Interviewer: The target is a SpoVG family protein from Fusobacterium, with this sequence: MKVTDIKIRLKDEKKVKAIVEVTLDNQLIIHGIRLVQTDKAFVITMPHFKGKGDKYLDLVHPANAGFRKYLTDEIVTKYQELVNKK

The starting minibinder is: SRAKLREIIRGLRSMIRQAERAIDGLEKHGARARLTIDLPVEGGDDDDFYTVVITINVNPGEDLQALLAASRSILQNAKNILADFEAQQ

In silico complex, binder last:
Amino acid sequence: MKVTDIKIRLKDEKKVKAIVEVTLDNQLIIHGIRLVQTDKAFVITMPHFKGKGDKYLDLVHPANAGFRKYLTDEIVTKYQELVNKK
Amino acid sequence: SRAKLREIIRGLRSMIRQAERAIDGLEKHGARARLTIDLPVEGGDDDDFYTVVITINVNPGEDLQALLAASRSILQNAKNILADFEAQQ
């Protein structure tokens, strides 16, 4: 699957920098992805619930690290473009 | 809280029904589904939620395997999450 659209809502928060909506293949829209700034890098968190023992239970997630990296890179690129235009 | 837990369980059950209808409709062409659930915000109040929207469109003549696989994965994840929350009741 490929990213066909990204919508970003900027957040004025220390760690969570944006709420992200990603469209895949013009067919699947995932809202509630969070862009989080760590000390080392930006990372994304998928829509999830906190289960028993504070375990993350993802509703939807990339099936492999390659797609997670691809998705993360696309989101970070769009975020940086948006922030630099402001 | 038990009120928050019941709300999450209701939302997950609704989303599962929507996903099941969407998967059934994908085989019949022209199916469109909008799967909506509110997710609790990590580290926020009990009242803070993000709305997840999953739109599933079927265009005739397109390869549906990736979309079906994604839809079935979301359905299974929602079922697993529901089971975890039901065990907390």
């Amino acid at each position: 699957m490929k990213v066909t659209d990204i919508k970003i809502r900027l957040k004025d928060e220390k760690k969570v920098k944006a709420i992200v909506e990603v469209t895949l293949d013009n067919q699947l829209i995932i809202h509630g992805i969070r862009l989080v700034q760590t000390d080392k890098a930006f990372v994304i968190t998928m829509p999830h619930f906190k289960g028993k023992g504070d375990k993350y239970l993802d509703l939807v997630h990339p099936a492999n690290a390659g797609f997670r990296k691809y998705l993360t890179d696309e989101i970070v690129t769009k975020y940086q473009e948006l922030v630099n235009k402001k | 809280s038990r009120a928050k837990l019941r709300e999450i369980i209701r939302g997950l059950r609704s989303m599962i029904r929507q996903a099941e209808r969407a998967i059934d409709g994908l085989e019949k062409h022209g199916a469109r589904a909008r799967l909506t659930i509110d997710l609790p915000v990590e580290g926020g109040d009990d009242d803070d939620f993000y709305t997840v929207v999953i739109t599933i469109n079927v265009n005739p003549g397109e390869d549906l395997q990736a979309l079906l696989a994604a839809s079935r994965s979301i359905l299974q994840n929602a079922k697993n999450i529901l089971a975890d929350f039901e065990a907390q009741q």

All structures and binding effects here are model predictions, so experiments might show something different.

What would you expect if L39I and T55E were applied to the binder?

Designer: Expect much stronger binding, and this design becomes the template. On the binder's first strand, Leu39 touches only target Phe49, whereas Ile39 also reaches Pro47 and His48. On the second strand, Glu55 keeps threonine's contact with target Ile29, pairs with its backbone and hydrogen-bonds to target His31. The swaps come together, so neither gets sole credit.

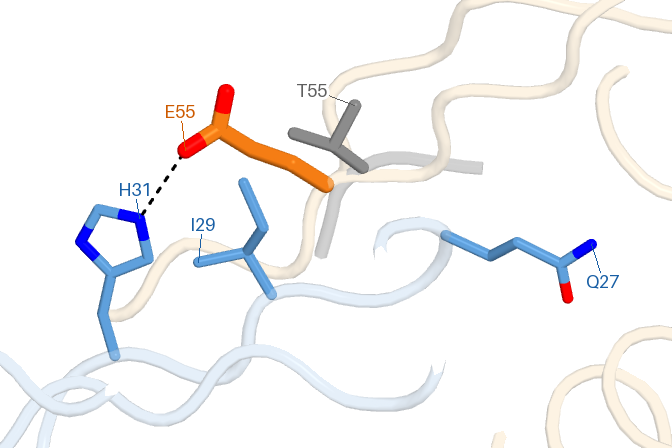
T55E is shown with the old side chain in gray, the new one in orange, and target Gln27, Ile29 and His31 in blue. The close-ups each come from a single predicted structure, whose polar contacts are dashed; a bond that most other predictions lack is treated as absent in the text.

Interviewer: Does L12I reduce how well the binder holds the target?

Designer: Yes, the predicted hold is reduced, so Leu12 stays. Both side chains rest against target Phe49 from the binder's first helix, and the contacts don't explain the loss. Isoleucine branches closer to the backbone, which may suit this helix less well.

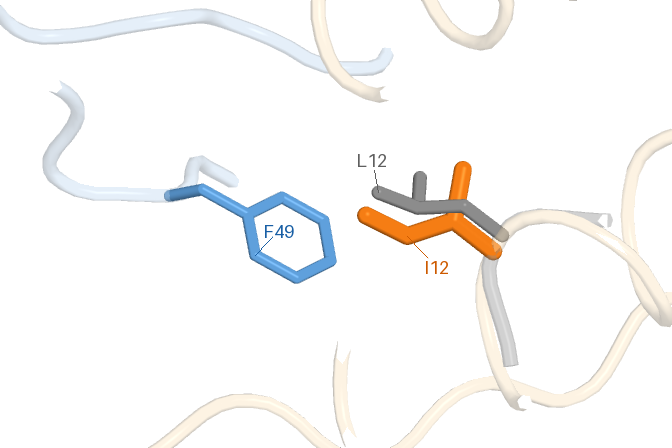
L12I is shown with target Phe49.

Interviewer: If a design with D63Q and N77E were made, would it lose grip?

Designer: Yes, its modelled grip loosens greatly, and it has no reliable placement on the target. In the template, loop residue Asp63 makes a backbone hydrogen bond to target Gln27, while Asn77 on the second helix bonds to the backbone of target Leu59. Glutamate cannot donate a hydrogen bond as asparagine can, but either swap could be responsible. Both are dropped.

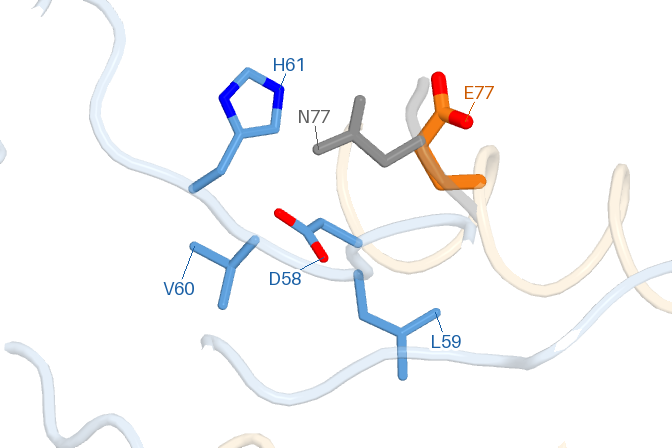
N77E is shown with target Asp58, Leu59, Val60 and His61.

Interviewer: Would one anticipate the V58P design binding less well than the template?

Designer: No, better binding is predicted, and it becomes the template. Val58, in a binder loop, has no consistent partner, and proline only grazes target Gln27. Its neighbor Asn59, however, gains hydrogen bonds to target Asp25 and Gln27, while binder Asp63 loses its bond to Gln27. Proline restricts the backbone, so it may help by shaping the loop.

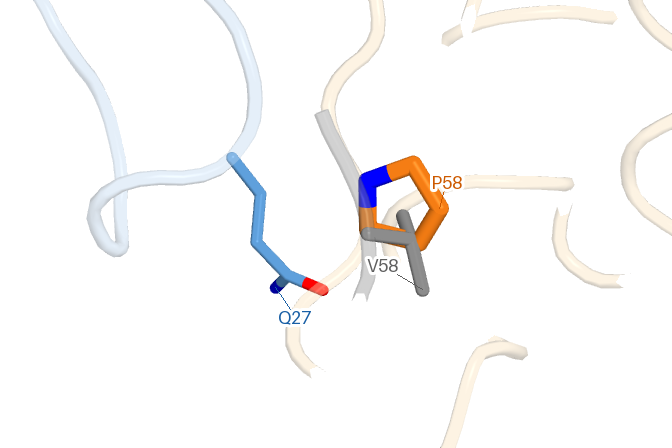
V58P is shown with target Gln27.

Interviewer: What do L12D and E55Y do to affinity?

Designer: They lower predicted affinity sharply, leaving no trustworthy bound structure, so the template stands. Aspartate puts a charge where binder Leu12 meets the ring of target Phe49. Tyrosine puts a bulky ring where binder Glu55 lies against target Ile29 and bonds to His31. Either change could plausibly disrupt the fit.

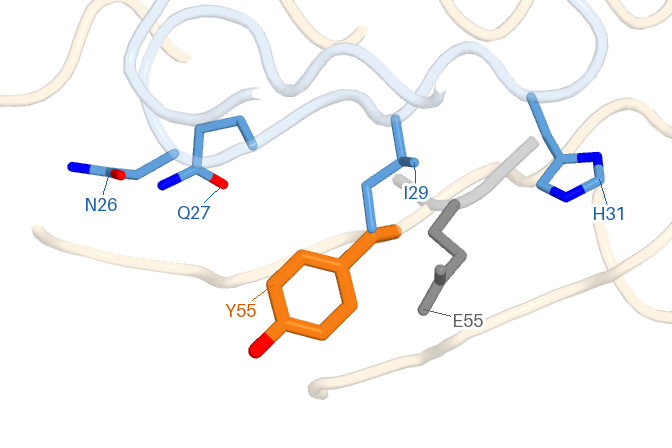
E55Y is shown with target Asn26, Gln27, Ile29 and His31.

Interviewer: What would you expect from V53N with N77A?

Designer: Expect roughly unchanged binding, and neither is kept. On the binder's second strand, Asn53 retains valine's backbone pairing and packing with target His31. Binder Ala77 still touches target Leu59 but gives up the hydrogen bond to its backbone, which suggests that bond is dispensable.

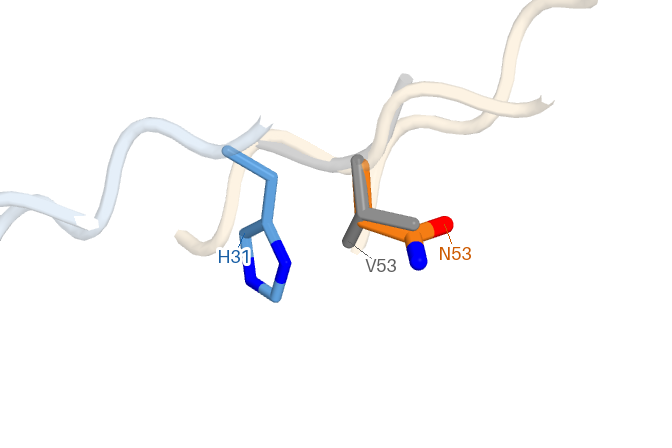
V53N is shown with target His31.

Interviewer: Does L64E weaken the binder's hold?

Designer: No, the computed hold is about the same, and the template keeps Leu64. At the start of the binder's second helix, leucine only brushes target Gln27, and glutamate finds no lasting partner. Binder Asn59 also loses its contacts with target Asp25 and Gln27, so those alone may not explain the benefit of Pro58.

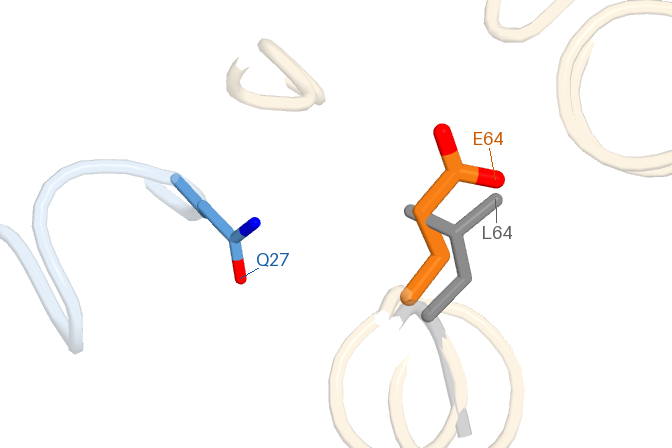
L64E is shown with target Gln27.

Interviewer: If the A66F design were made, would it lose grip?

Designer: No, its predicted grip stays about the same, so Ala66 remains. From the binder's second helix, alanine touches target Met1, and phenylalanine extends to Leu24 and Leu28 too. Meanwhile, binder Glu55 comes near the like charge of target Glu21, and binder Asn59 loses a bond to target Gln27. Those changes might offset the extra packing.

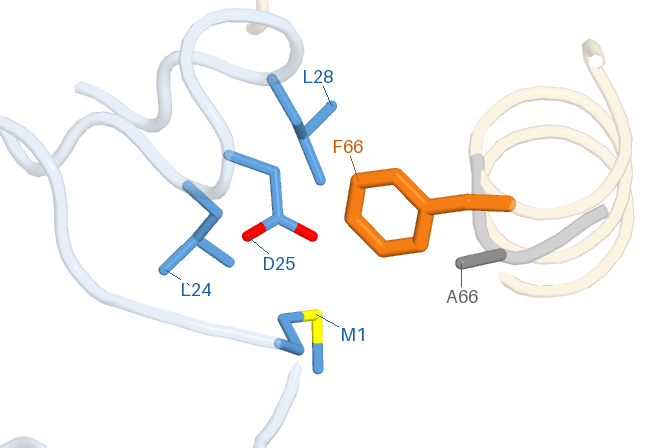
A66F is shown with target Met1, Leu24, Asp25 and Leu28.

Interviewer: Would one anticipate weaker binding from I39W with A70V?

Designer: Yes, far weaker binding is predicted, and both are dropped. Trp39 keeps isoleucine's contacts with target Pro47, His48 and Phe49 and adds Leu59. On the binder's second helix, Val70 settles against target Leu28, which alanine hardly reaches. Yet binder Glu42 loses its salt bridge to target Lys50, and binder Asn59 its bond to target Asp25. The added bulk may shift the surrounding interface.

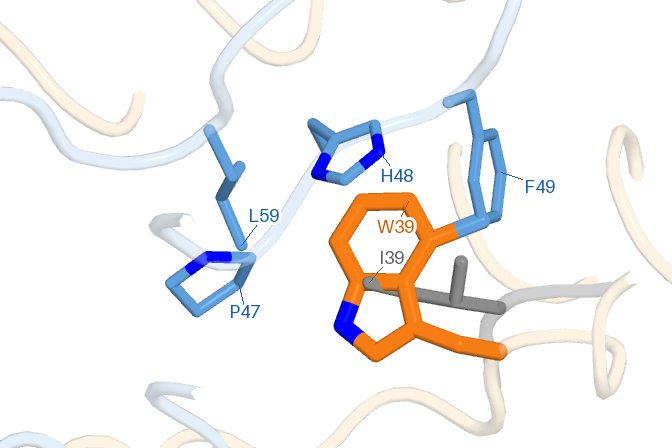
I39W is shown with target Pro47, His48, Phe49 and Leu59.

Interviewer: What do I56M and I74M do to affinity?

Designer: They lower the computed affinity, so both isoleucines stay. Position 56, on the binder's second strand, skims target Gln27 and Leu28 either way. On the second helix, Ile74 meets target Val60, and methionine adds Leu59. However, binder Ile54 leaves those same residues for target Ile30, and binder Glu62 approaches the like charge of target Asp25. The flexible methionines may be rearranging a snug fit.

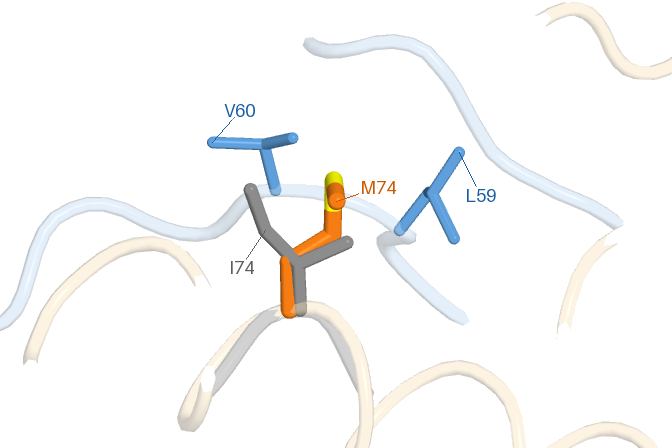
I74M is shown with target Leu59 and Val60.

Interviewer: What would you expect if P58L and F85Y were applied?

Designer: Expect much weaker binding, so the template is unchanged. Near the end of the binder's second helix, Tyr85 keeps phenylalanine's contact with target Phe49 and adds a hydrogen bond to the backbone of Lys50. Binder Leu58, like proline, scarcely meets target Gln27, but nearby Asn59 and Leu67 lose contacts with target Asp25 and Leu28, respectively. Losing proline's rigidity is a plausible cause, though tyrosine may contribute.

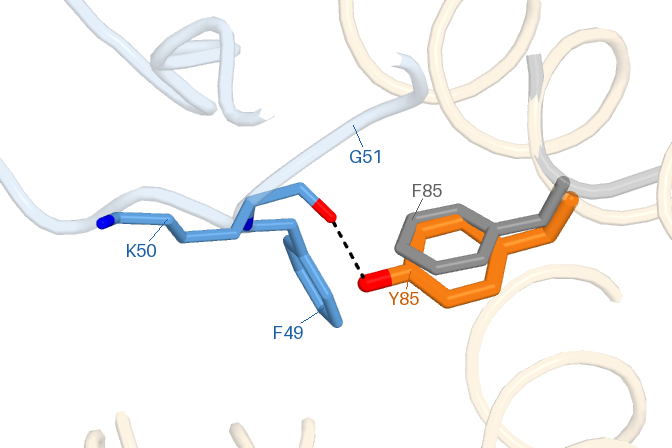
F85Y is shown with target Phe49, Lys50 and Gly51.

Interviewer: Do I39L and I54Y reduce the binder's hold?

Designer: Yes, the predicted hold is greatly reduced, and neither is kept. Here Leu39 reaches the same target residues as isoleucine. On the binder's second strand, Ile54 sits against target Leu59 and Val60, whereas tyrosine trades Leu59 for Ile30. Binder Asp84 also loses its contacts with target Gly51 and Lys52. The ring may be too large for this site, but its effect isn't isolated.

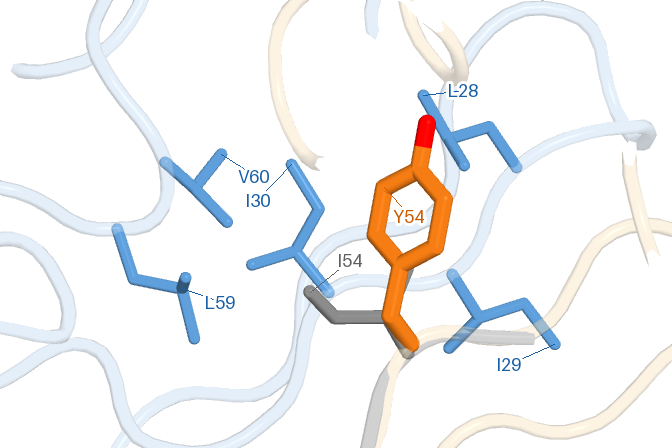
I54Y is shown with target Leu28, Ile29, Ile30, Leu59 and Val60.

Interviewer: If a design with E7R and Y50E were made, would it lose grip?

Designer: No, its modelled grip tightens, and it becomes the template. On the binder's second strand, Tyr50 hydrogen-bonds to target Arg34, and glutamate turns that into a salt bridge. Position 7, on the first helix, has no stable target contact before or after. The charge pairing is the visible explanation, though Arg7 could help indirectly.

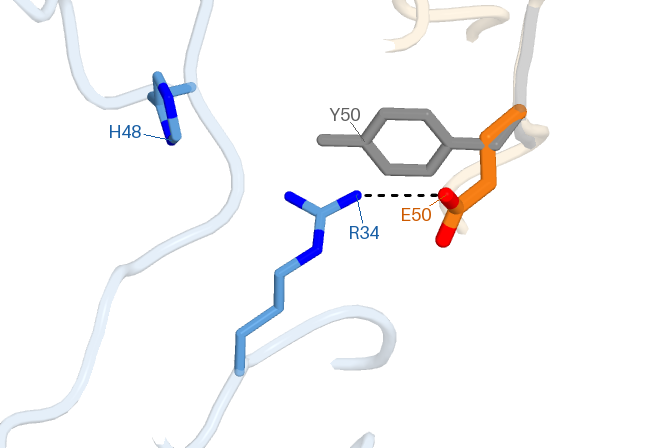
Y50E is shown with target Arg34 and His48.

Interviewer: Would one anticipate A66T with I74W binding less well than the template?

Designer: Yes, far weaker binding is predicted, with no dependable bound arrangement, so both are dropped. In the template, binder Ala66 lightly touches target Met1, and binder Ile74 fits against target Val60. Tryptophan may overfill that space, and threonine is less suited to a helix than alanine, but both explanations are inferences.

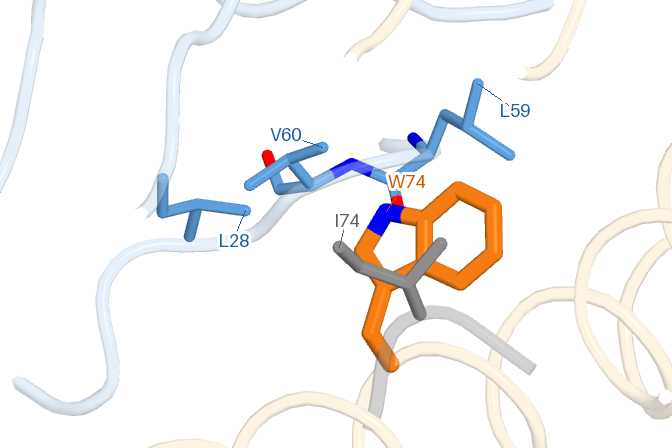
I74W is shown laid onto the earlier design's pose, with target Leu28, Leu59 and Val60.

Interviewer: What does V53N alone do to affinity?

Designer: Nothing meaningful. Predicted affinity holds steady, and Val53 stays. Both residues lie against target His31 and pair with it through the backbone, which probably explains the tolerance. This also supports reading N77A as roughly neutral in the earlier pair.

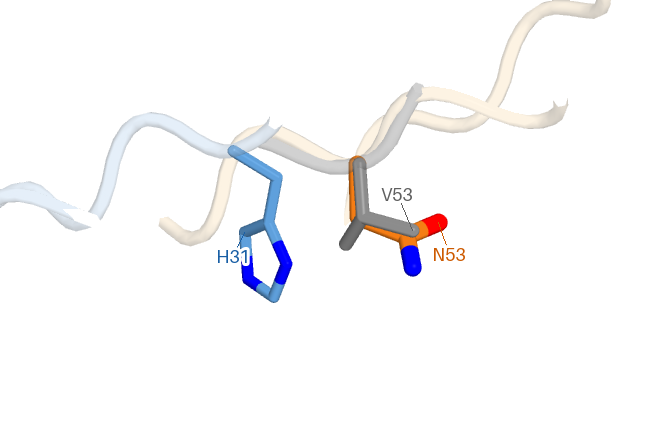
V53N is shown beside target His31.

Interviewer: What would you expect from L12R with E42R?

Designer: Expect weaker binding, so neither is kept. Arg12 loses leucine's contact with target Phe49, and binder Ile8 and Ile37 also come away from that ring. In a binder loop, Arg42 replaces glutamate's salt bridge to target Lys50 with a meeting of like charges, although it gains a bridge to target Asp54. That gain apparently fails to cover the losses.

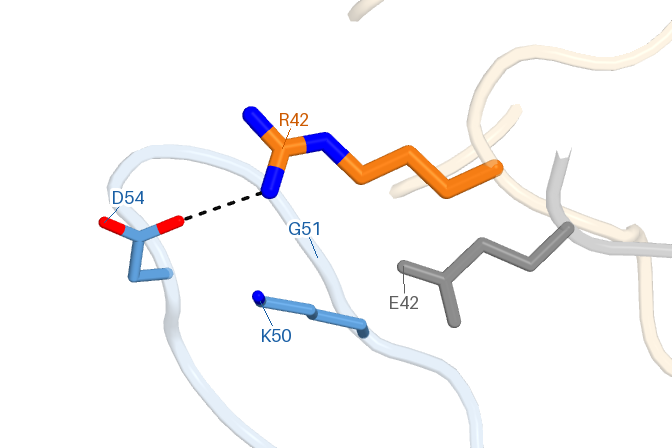
E42R is shown with the old binder laid onto the new pose, alongside target Lys50, Gly51 and Asp54.

Interviewer: Which design ranks best overall?

Designer: The one carrying E7R, L39I, Y50E, T55E and V58P. It is predicted to bind far better than the start, with a confidently modelled interface.

Its sequence is: SRAKLRRIIRGLRSMIRQAERAIDGLEKHGARARLTIDIPVEGGDDDDFETVVIEINPNPGEDLQALLAASRSILQNAKNILADFEAQQ

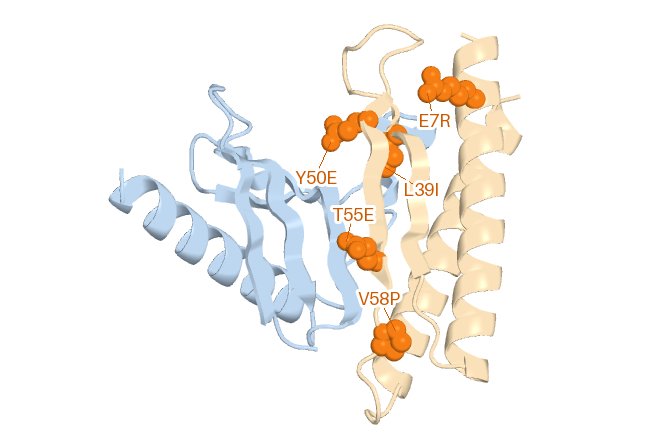
The whole final complex is shown with the target in pale blue, the binder in pale orange, and side chains that differ from the start as orange spheres.

Interviewer: What does this target want from a binder?

Designer: The predictions favor a closely fitted nonpolar surface. Binder Ile8, Leu12, Ile37, Ile39, Pro40, Ile81 and Phe85 surround target Phe49, while binder Met15, Ile54, Ile74 and Ile81 cover the patch formed by target Leu59 and Val60. Alongside, binder residues 53, 55 and 57 pair backbones with target His31, Ile29 and Gln27.

They also favor glutamates at binder positions 42, 50 and 55, facing target Lys50, Arg34 and His31, and proline at binder position 58. Positions 53, 64 and 66 tolerate asparagine, glutamate and phenylalanine, respectively, without benefit.

The predictions argue against isoleucine or a charge at binder position 12, a positive charge at 42, and large rings at 39, 54, 55 or 74. Apart from isoleucine at 12, those warnings rest on paired swaps, so the blame for each is uncertain.